Recognition of the Antitoxin HicB by a Helical Minibinder

The surface that this binder covers on the antitoxin HicB from Oerskovia consists of a helix, the strands beside it and their connecting loops. It mixes aliphatic and aromatic side chains with charged ones, most of them acidic. The binder has 79 residues and approaches with its second and third helices.

Target sequence: MSSTTYQAQVRRDGRWWFVYVPELDTAGQARTLSEARDVAQEVIGLYLDIEPETVSVELEIELPEAARELWTVAAEREAEARAAVAAAAAMRREAIRKMTHDGISQADSARALGISQQRVSQLIHS

Starting binder: MEKEELFKEIEKELFEELKKEVKESSSDDAMHITLLKLIRKLLDNYSHLFSKEDRKEIIRYLLRKMITFREELEELKKQ

Folding the sequences together gives this model.
């Protein structure tokens, strides 16, 4: 018979990590996250009266709400920045393409735009 | 013995054993594992006094009480 894997919800509670096993409605406490799996196995084993080392556990770690919000916003800001950089690069490519269509050389385009001729070539061939 | 009195008797013995363990050992990050192992040992000693269903109820009771005792245990470790 394949082993049952229990879910353990781990959240910060003061200076401790609260380790809750919803399937059994039982819980333990850990000082560090590195101990949380062992705590879950021990409390499940205790509750079911089986050896803890036979218990398979999956941890779901919940960040404190304020930290989760900041982490999420930071990721969104990073994605927006990447999109803005990509859009600026696209606009620069289009500007150079318009200058080329007008018959302006890459050398003159570089001088007019204040960038290297190597950079103009990179933008055209990207 | 009434079930409520049994639970309190077990709780009292658990707390006394835990206080001894805290005072005798250097601060070890595994104290909460030690707590769970003490509960198992204690329940085995009392197993003839309660049903298997009561065992699960006693475990819930003790674990809930240990949450309220965690600050007291931290104070003992500072001594």
């Amino acid at each position: 018979m394949s082993s049952t894997t229990y879910q353990a919800q781990v959240r910060r509670d003061g200076r401790w990590w609260f380790v809750y096993v919803p399937e059994l409605d039982t819980a333990g406490q850990a000082r560090t996250l590195s101990e949380a799996r062992d705590v879950a196995q021990e409390v499940i084993g205790l509750y079911l009266d089986i050896e803890p080392e036979t218990v398979s556990v999956e941890l779901e770690i919940e960040l404190p709400e304020a930290a989760r919000e900041l982490w999420t916003v930071a990721a969104e800001r990073e994605a927006e920045a990447r999109a803005a950089v990509a859009a600026a690069a696209a606009m620069r490519r289009e500007a150079i393409r318009k200058m080329t269509h007008d018959g302006i050389s890459q050398a003159d385009s570089a001088r007019a735009l204040g960038i290297s001729q190597q950079r103009v070539s990179q933008l055209i061939h990207s | 013995m009434e079930k409520e009195e049994l639970f309190k008797e077990i709780e009292k013995e658990l707390f006394e054993e835990l206080k001894k363990e805290v005072k005798e050992s250097s601060s070890d990050d595994a104290m909460h594992i030690t707590l769970l192992k003490l509960i198992r040992k204690l329940l085995d000693n009392y197993s003839h006094l309660f049903s298997k269903e009561d065992r699960k109820e006693i475990i819930r009771y003790l674990l809930r009480k240990m949450i309220t005792f965690r600050e007291e245990l931290e104070e003992l470790k500072k001594q």

Every structure and every verdict on binding here is computed, and none has been measured. Each variant is made from the best design so far, called the baseline, and compared with it. Mutations are always in the binder.

1. Asp29 to Ser, Ile39 to Leu and Arg70 to Val come first. On the target, Asp29 lies near the like-charged Glu35, Ile39 rests on Leu46, and Arg70 pairs with Asp13 while touching Trp16 and Gln29. The variant is predicted to bind worse. It docks differently, and none of the new residues keeps a steady contact, so lost packing and charge pairing may both contribute.

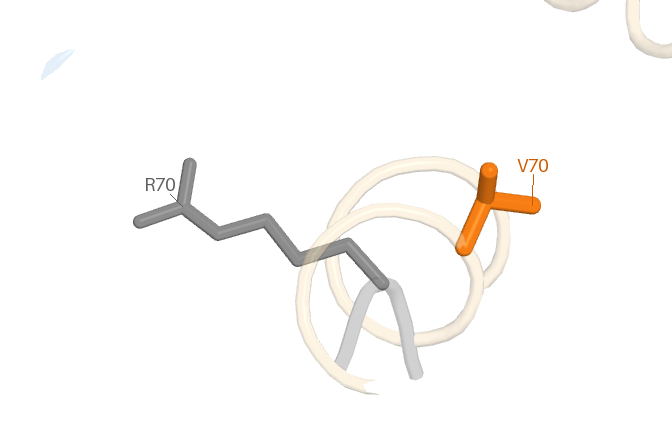
Arg70 to Val, with no target residue near enough to draw; in the close-ups, old side chains are gray, new ones orange and target residues blue. The close-ups each come from a single predicted structure, whose polar contacts are dashed; some don't hold up in repeat predictions, and the text doesn't count them.

2. Asp29 to Arg and Arg70 to Asp reverse the charges facing the target's Glu35 and Asp13, while Ile67 to Leu alters a residue grazing its Phe18 and Gln29. This combination underperforms in silico. In a different pose, Arg29 pairs with the target's Glu42 and Leu67 meets its Trp16 and Gln29. Asp70 finds no partner, plausibly because Asp13 repels it.

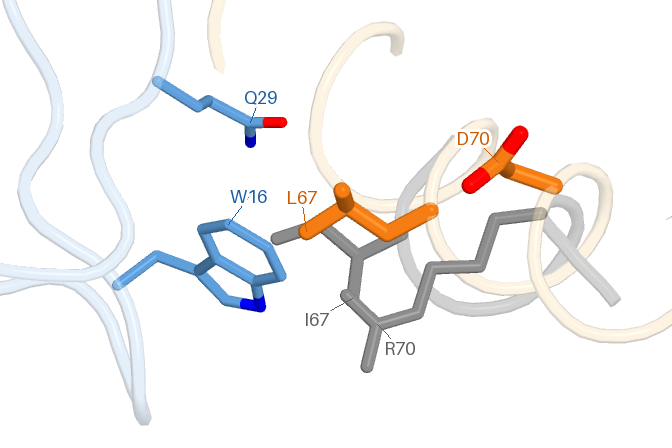
Arg70 to Asp and Ile67 to Leu, with the target's Trp16 and Gln29.

3. Leu36 to Gly and Arg60 to His accompany Arg70 to Val. Leu36 lies against the target's Glu42 and Val43, and Arg60 bonds to its Leu24 backbone, Asp25 and Tyr47. The prediction is about level with the baseline. The binder shifts: Gly36 makes only faint contact, His60 holds the target's Tyr47, and Val70 rests on its Trp16. Fresh contacts from binder residues Ala30 and His32 may offset the lost salt bridges.

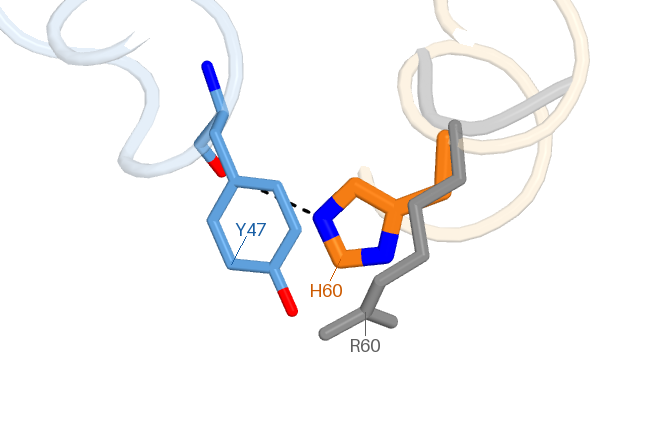
Arg60 to His, with the target's Tyr47.

4. Ile33 to Met changes a residue lying on the target's Asp38, Val39 and Glu42. Arg40 to Asn and Arg55 to Lys replace arginines that each engage its Leu46 and Asp49. The variant comes out behind in the prediction. The binder settles differently, with Met33 on the target's Leu46, Asn40 brushing its Thr26 and Lys55 unengaged. Positive charge alone may not replace arginine's reach and hydrogen bonding.

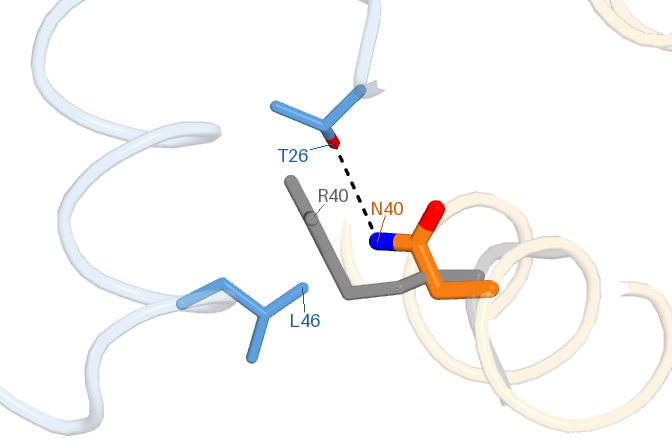
Arg40 to Asn, with the target's Thr26 and Leu46.

5. Lys37 to Glu, Ile39 to Met and Glu74 to Asp affect contacts with the target's Glu42, its Leu46, and its Trp16 and Arg31, respectively. Predicted binding is worse. Met39 keeps Leu46 and Asp74 pairs with the target's Arg15, but Glu37 scarcely reaches Glu42. Placing one acid beside another is a possible cause.

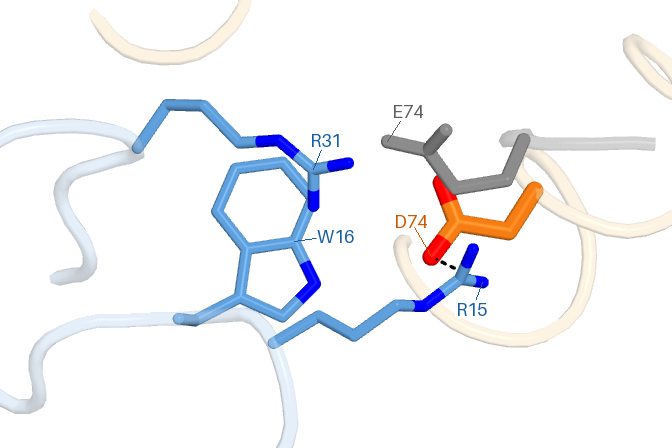
Glu74 to Asp, with the target's Arg15, Trp16 and Arg31.

6. Ile59 to Tyr enlarges a residue seated on the target's Leu46 and Tyr47. With it come Asp29 to Trp and Ile67 to Leu, near the target's Glu35 and Phe18 respectively. The design underperforms in silico. Tyr59 adds a hydrogen bond to the target's Thr26, Trp29 skims its Trp16, and Leu67 has no steady contact. Binder residues 40, 70 and 74 each lose an interaction, perhaps because the added bulk disturbs the fit.

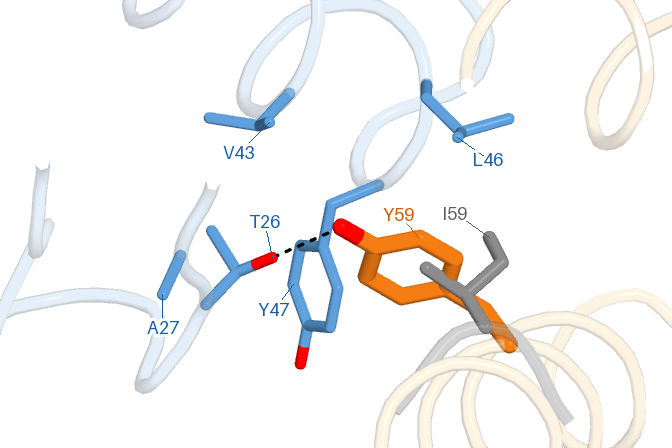
Ile59 to Tyr, with the target's Thr26, Ala27, Val43, Leu46 and Tyr47.

7. Asp29 to Lys, made alone, reverses the charge beside the target's Glu35. The variant is predicted to bind worse. Lys29 finds no lasting partner and the pose changes. The contacts do not explain this, though the aspartate may help shape the start of the binder's second helix.

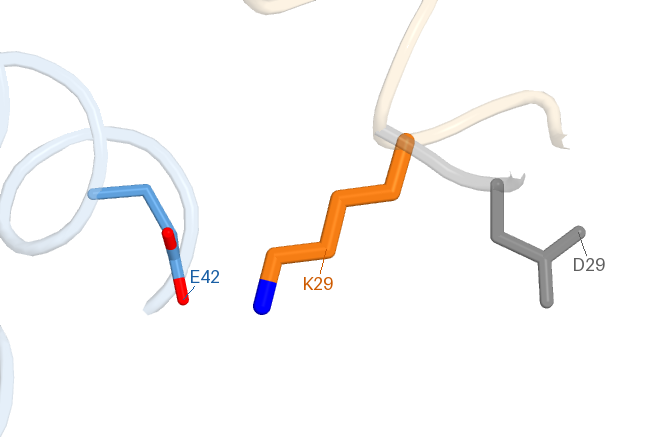
Asp29 to Lys, with the target's Glu42.

8. Asp29 to Val, again near the target's Glu35, joins Arg55 to Asp and Lys56 to Trp. Arg55 bonds to the target's Asp49 and Leu46 backbone, and Lys56 leans on its Tyr47. The variant falls far behind in the prediction, with no reliable docking. Repulsion from Asp49 and crowding at Tyr47 are both plausible.

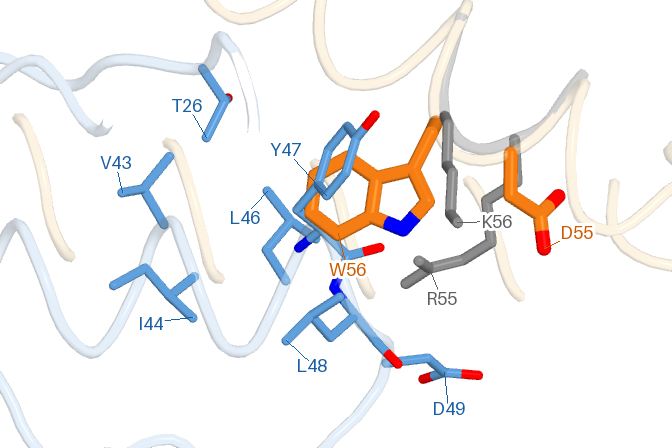
Lys56 to Trp and Arg55 to Asp, with target residues including Leu46, Tyr47 and Asp49.

9. Asp29 to Asn neutralizes the charge near the target's Glu35, Ile59 to Ala trims the side chain on its Leu46 and Tyr47, and Arg60 to Phe replaces the partner of its Asp25. Binding is predicted to be worse. Asn29 and Ala59 make only glancing contacts, and Phe60 lies on the target's Thr26. Alanine probably underfills its site, and phenylalanine cannot supply arginine's polar bonds.

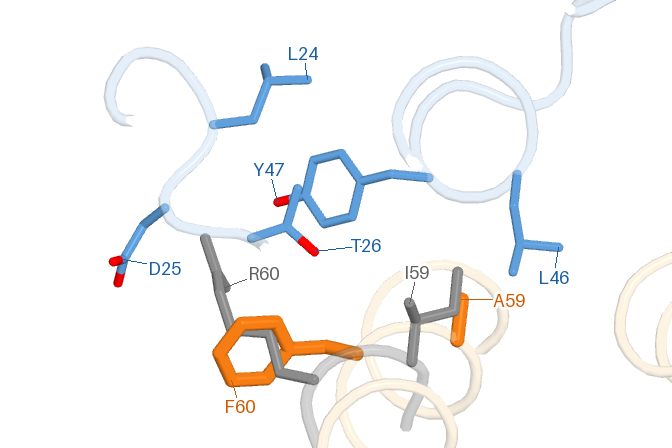
Arg60 to Phe and Ile59 to Ala, with the target's Leu24, Asp25, Thr26, Leu46 and Tyr47.

10. Ile33 to Pro and Lys37 to Ala alter residues that share the target's Glu42, while Glu74 to Ala removes the acid paired with its Arg31. The variant underperforms badly in silico and yields no trustworthy pose. Proline may distort the second helix, and the alanines offer little to replace the lost contacts.

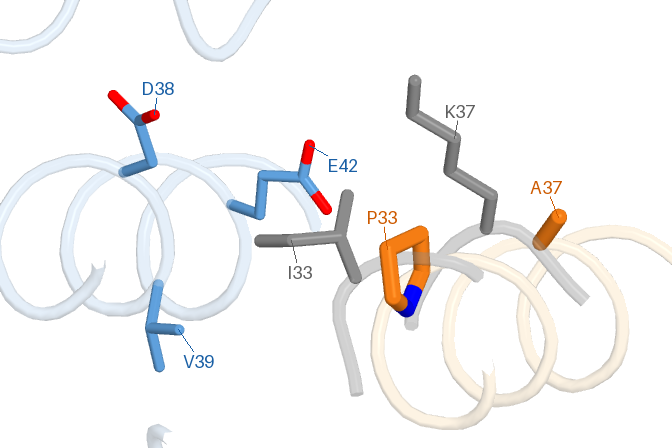
Ile33 to Pro and Lys37 to Ala, with the target's Asp38, Val39 and Glu42.

11. Ile59 to Val, on its own, removes one carbon from the side chain on the target's Leu46 and Tyr47. This variant is predicted to bind better and becomes the baseline. Val59 keeps both partners. Binder Leu63 now meets the target's Val43, and binder Arg40 trades its Asp49 salt bridge for packing on Pro52. Valine seems to let the helix settle closer while retaining contacts that alanine gives up.

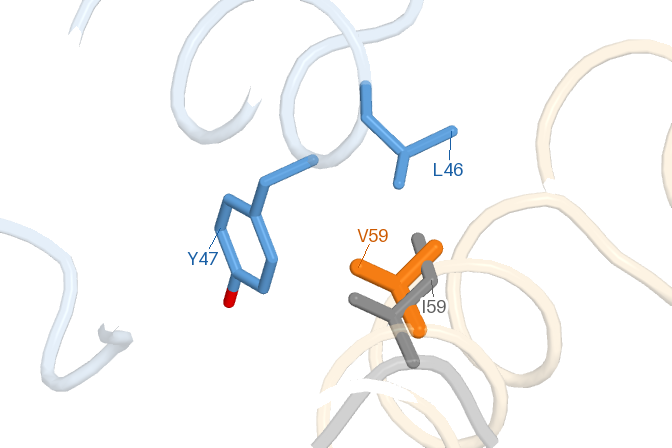
Ile59 to Val, with the target's Leu46 and Tyr47.

12. Ala30 to Asn, Ile33 to Val and Glu74 to Asp follow. On the target, Ala30 brushes Glu35, Ile33 covers Asp38, Val39 and Glu42, and Glu74 pairs with Arg31. The variant comes out ahead in the prediction, and all three mutations are kept. Asn30 remains peripheral, but the binder's backbone at residues 31 to 33 now hydrogen-bonds to Glu35, an arrangement that suits an acid at the start of a helix. Asp74 pairs with both Arg15 and Arg31 of the target. Either end may supply the gain, though Asp74 was also part of the unsuccessful variant 5.

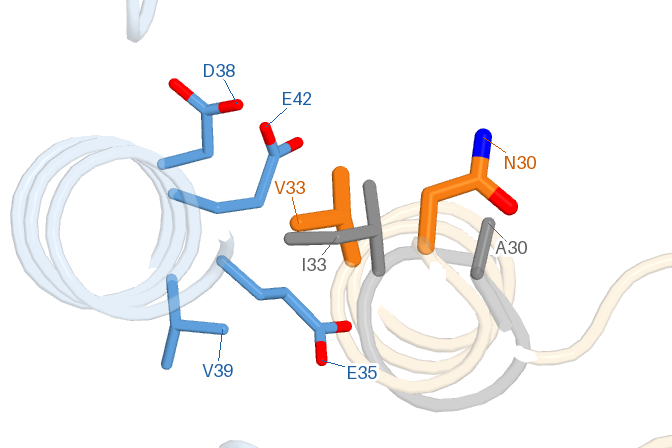
Ile33 to Val and Ala30 to Asn, with the target's Glu35, Asp38, Val39 and Glu42.

13. Lys56 to Glu changes the residue on the target's Tyr47. Glu71 to Val and Asp74 to Val remove acids that pair with its Arg15 and touch its Trp16. Predicted binding is far worse, and no convincing complex forms. The valines would leave this basic patch without its partners, although Glu56 may contribute too.

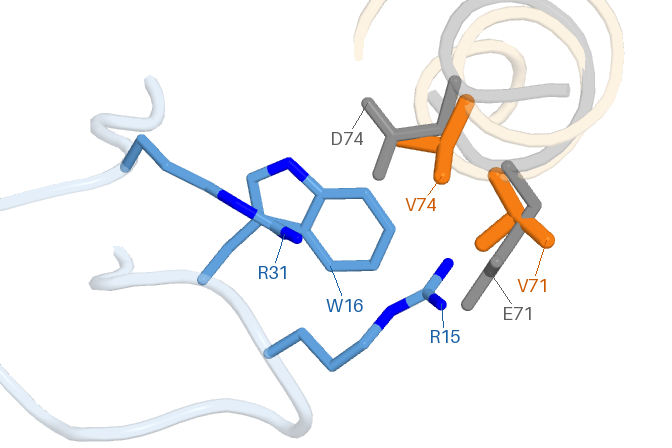
Asp74 to Val and Glu71 to Val, with the target's Arg15, Trp16 and Arg31.

14. Arg40 to Met, Arg55 to Leu and Glu71 to Leu make charged positions nonpolar. In the current baseline, both arginines bond to the target's backbone and Asp49, and Glu71 pairs with its Arg15. The result trails far behind in the prediction, without a dependable pose. The likely reason is that these replacements can pack but cannot reproduce the polar bonds.

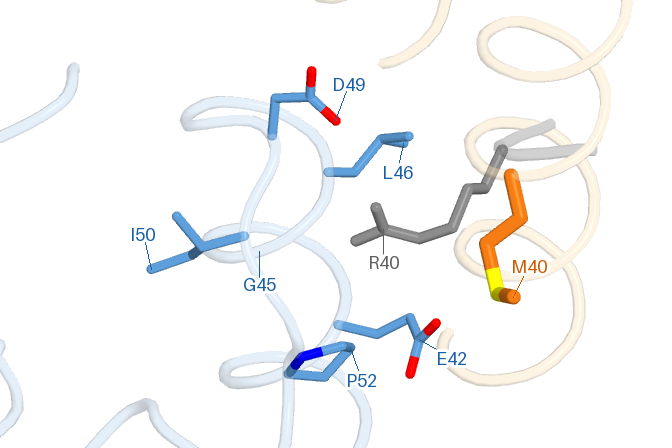
Arg40 to Met, with the target's Glu42, Gly45, Leu46, Asp49, Ile50 and Pro52.

15. Arg64 to Tyr changes a residue with no steady hold on the target. Predicted binding is essentially unchanged, and the baseline stays. Tyr64 rests on the target's Ala27 and binder Ile67 reaches its Gly28, but these additions apparently count for little.

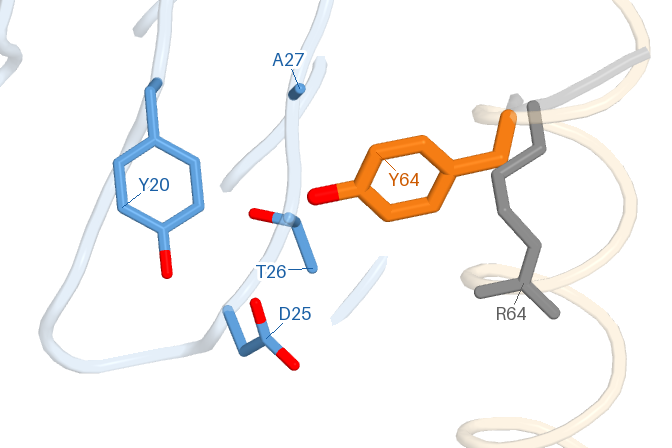
Arg64 to Tyr, with the target's Tyr20, Asp25, Thr26 and Ala27.

16. Lys37 to Asn and Arg70 to Val remove the partners of the target's Glu42 and Asp13, and Lys56 to Tyr puts a ring beside its Tyr47. The design underperforms by a wide margin in silico, and its placement is uncertain. Since Val70 was tolerated in variant 3, the other mutations or the combined losses may be responsible.

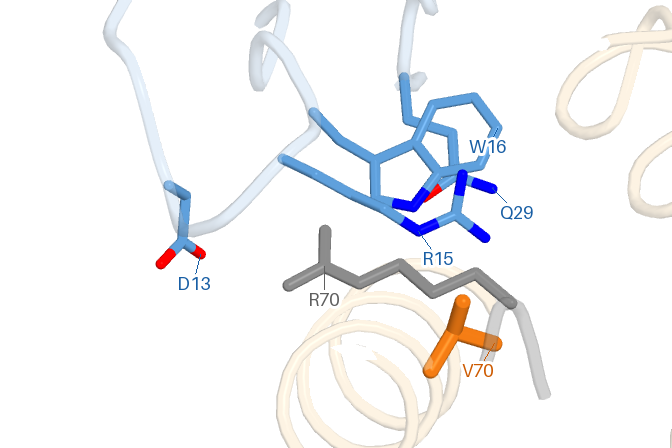
Arg70 to Val, with the target's Asp13, Arg15, Trp16 and Gln29.

17. His32 to Gly removes a side chain lying on the target's Gln29, Ala30 and Glu35. It comes with Ile10 to Met, which has no steady target contact to lose, and Leu43 to Val, at the fringe of the target's Leu46. The variant outperforms the baseline in silico, and all three mutations are kept. Gly32 retains the backbone bond to Glu35, and binder Met31 now lies against the target's Trp16 and Arg31. Removing the ring may allow a closer approach, although Met10 and Val43, neither in steady contact, could act through the binder's fold.

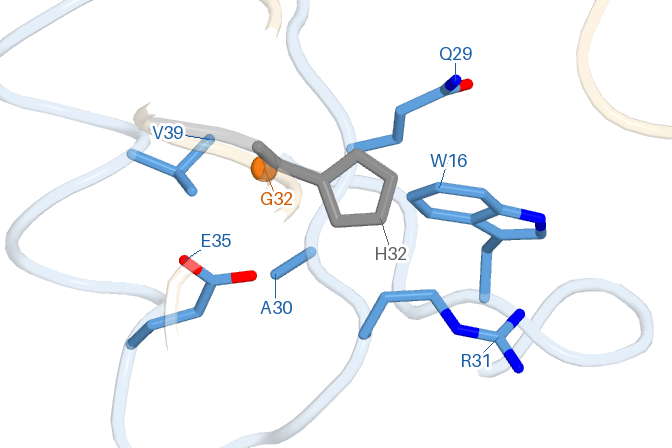
His32 to Gly, with the target's Trp16, Gln29, Ala30, Arg31, Glu35 and Val39.

Variant 17 is the best design overall, predicted to bind far better than the starting binder and modelled with a confident interface. It carries Met10, Asn30, Gly32, Val33, Val43, Val59 and Asp74.

Final binder: MEKEELFKEMEKELFEELKKEVKESSSDDNMGVTLLKLIRKLVDNYSHLFSKEDRKEIVRYLLRKMITFREELDELKKQ

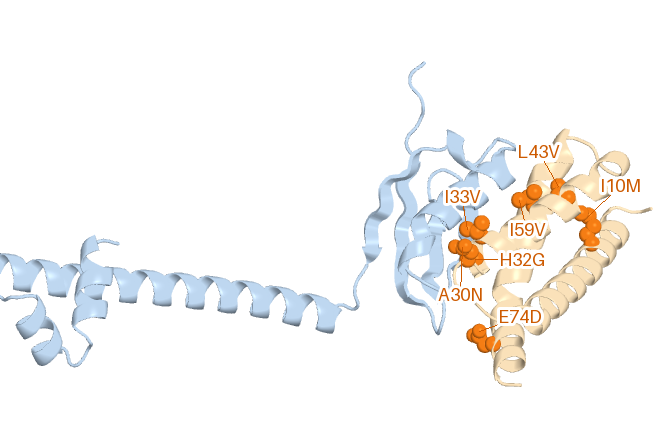
The final complex, with the target pale blue, the binder pale orange and side chains that differ from the start as orange spheres.

The predictions favor a close nonpolar fit along the target's helix, with binder Val33, Leu36, Ile39, Val59 and Leu63 covering its Val39, Val43, Leu46 and Tyr47. Valine at 59 has the most direct support. Compact residues at binder positions 32 and 33 accompany backbone bonds to the target's Glu35, and binder Met31 and Leu35 cover its Trp16.

Around this core, the favored design places binder arginines 40, 55, 60 and 70 against the target's Glu42, Asp49, Asp25 and Asp13, respectively, and binder Asp74 against its Arg31. Binder Lys37 and Lys56 lie on the target's Glu42 and Tyr47. Most evidence for these charged positions comes from combined mutations, and the arginines at 60 and 70 could be replaced in one shifted pose.

In the binder, the predictions argue against stripping several charges together, setting acids opposite the target's acids, or placing proline at 33, and against tyrosine or alanine at 59, though these too were tried only in combination. They also favor keeping Asp29, since every variant that replaces it falls behind despite its like-charged neighbor on the target.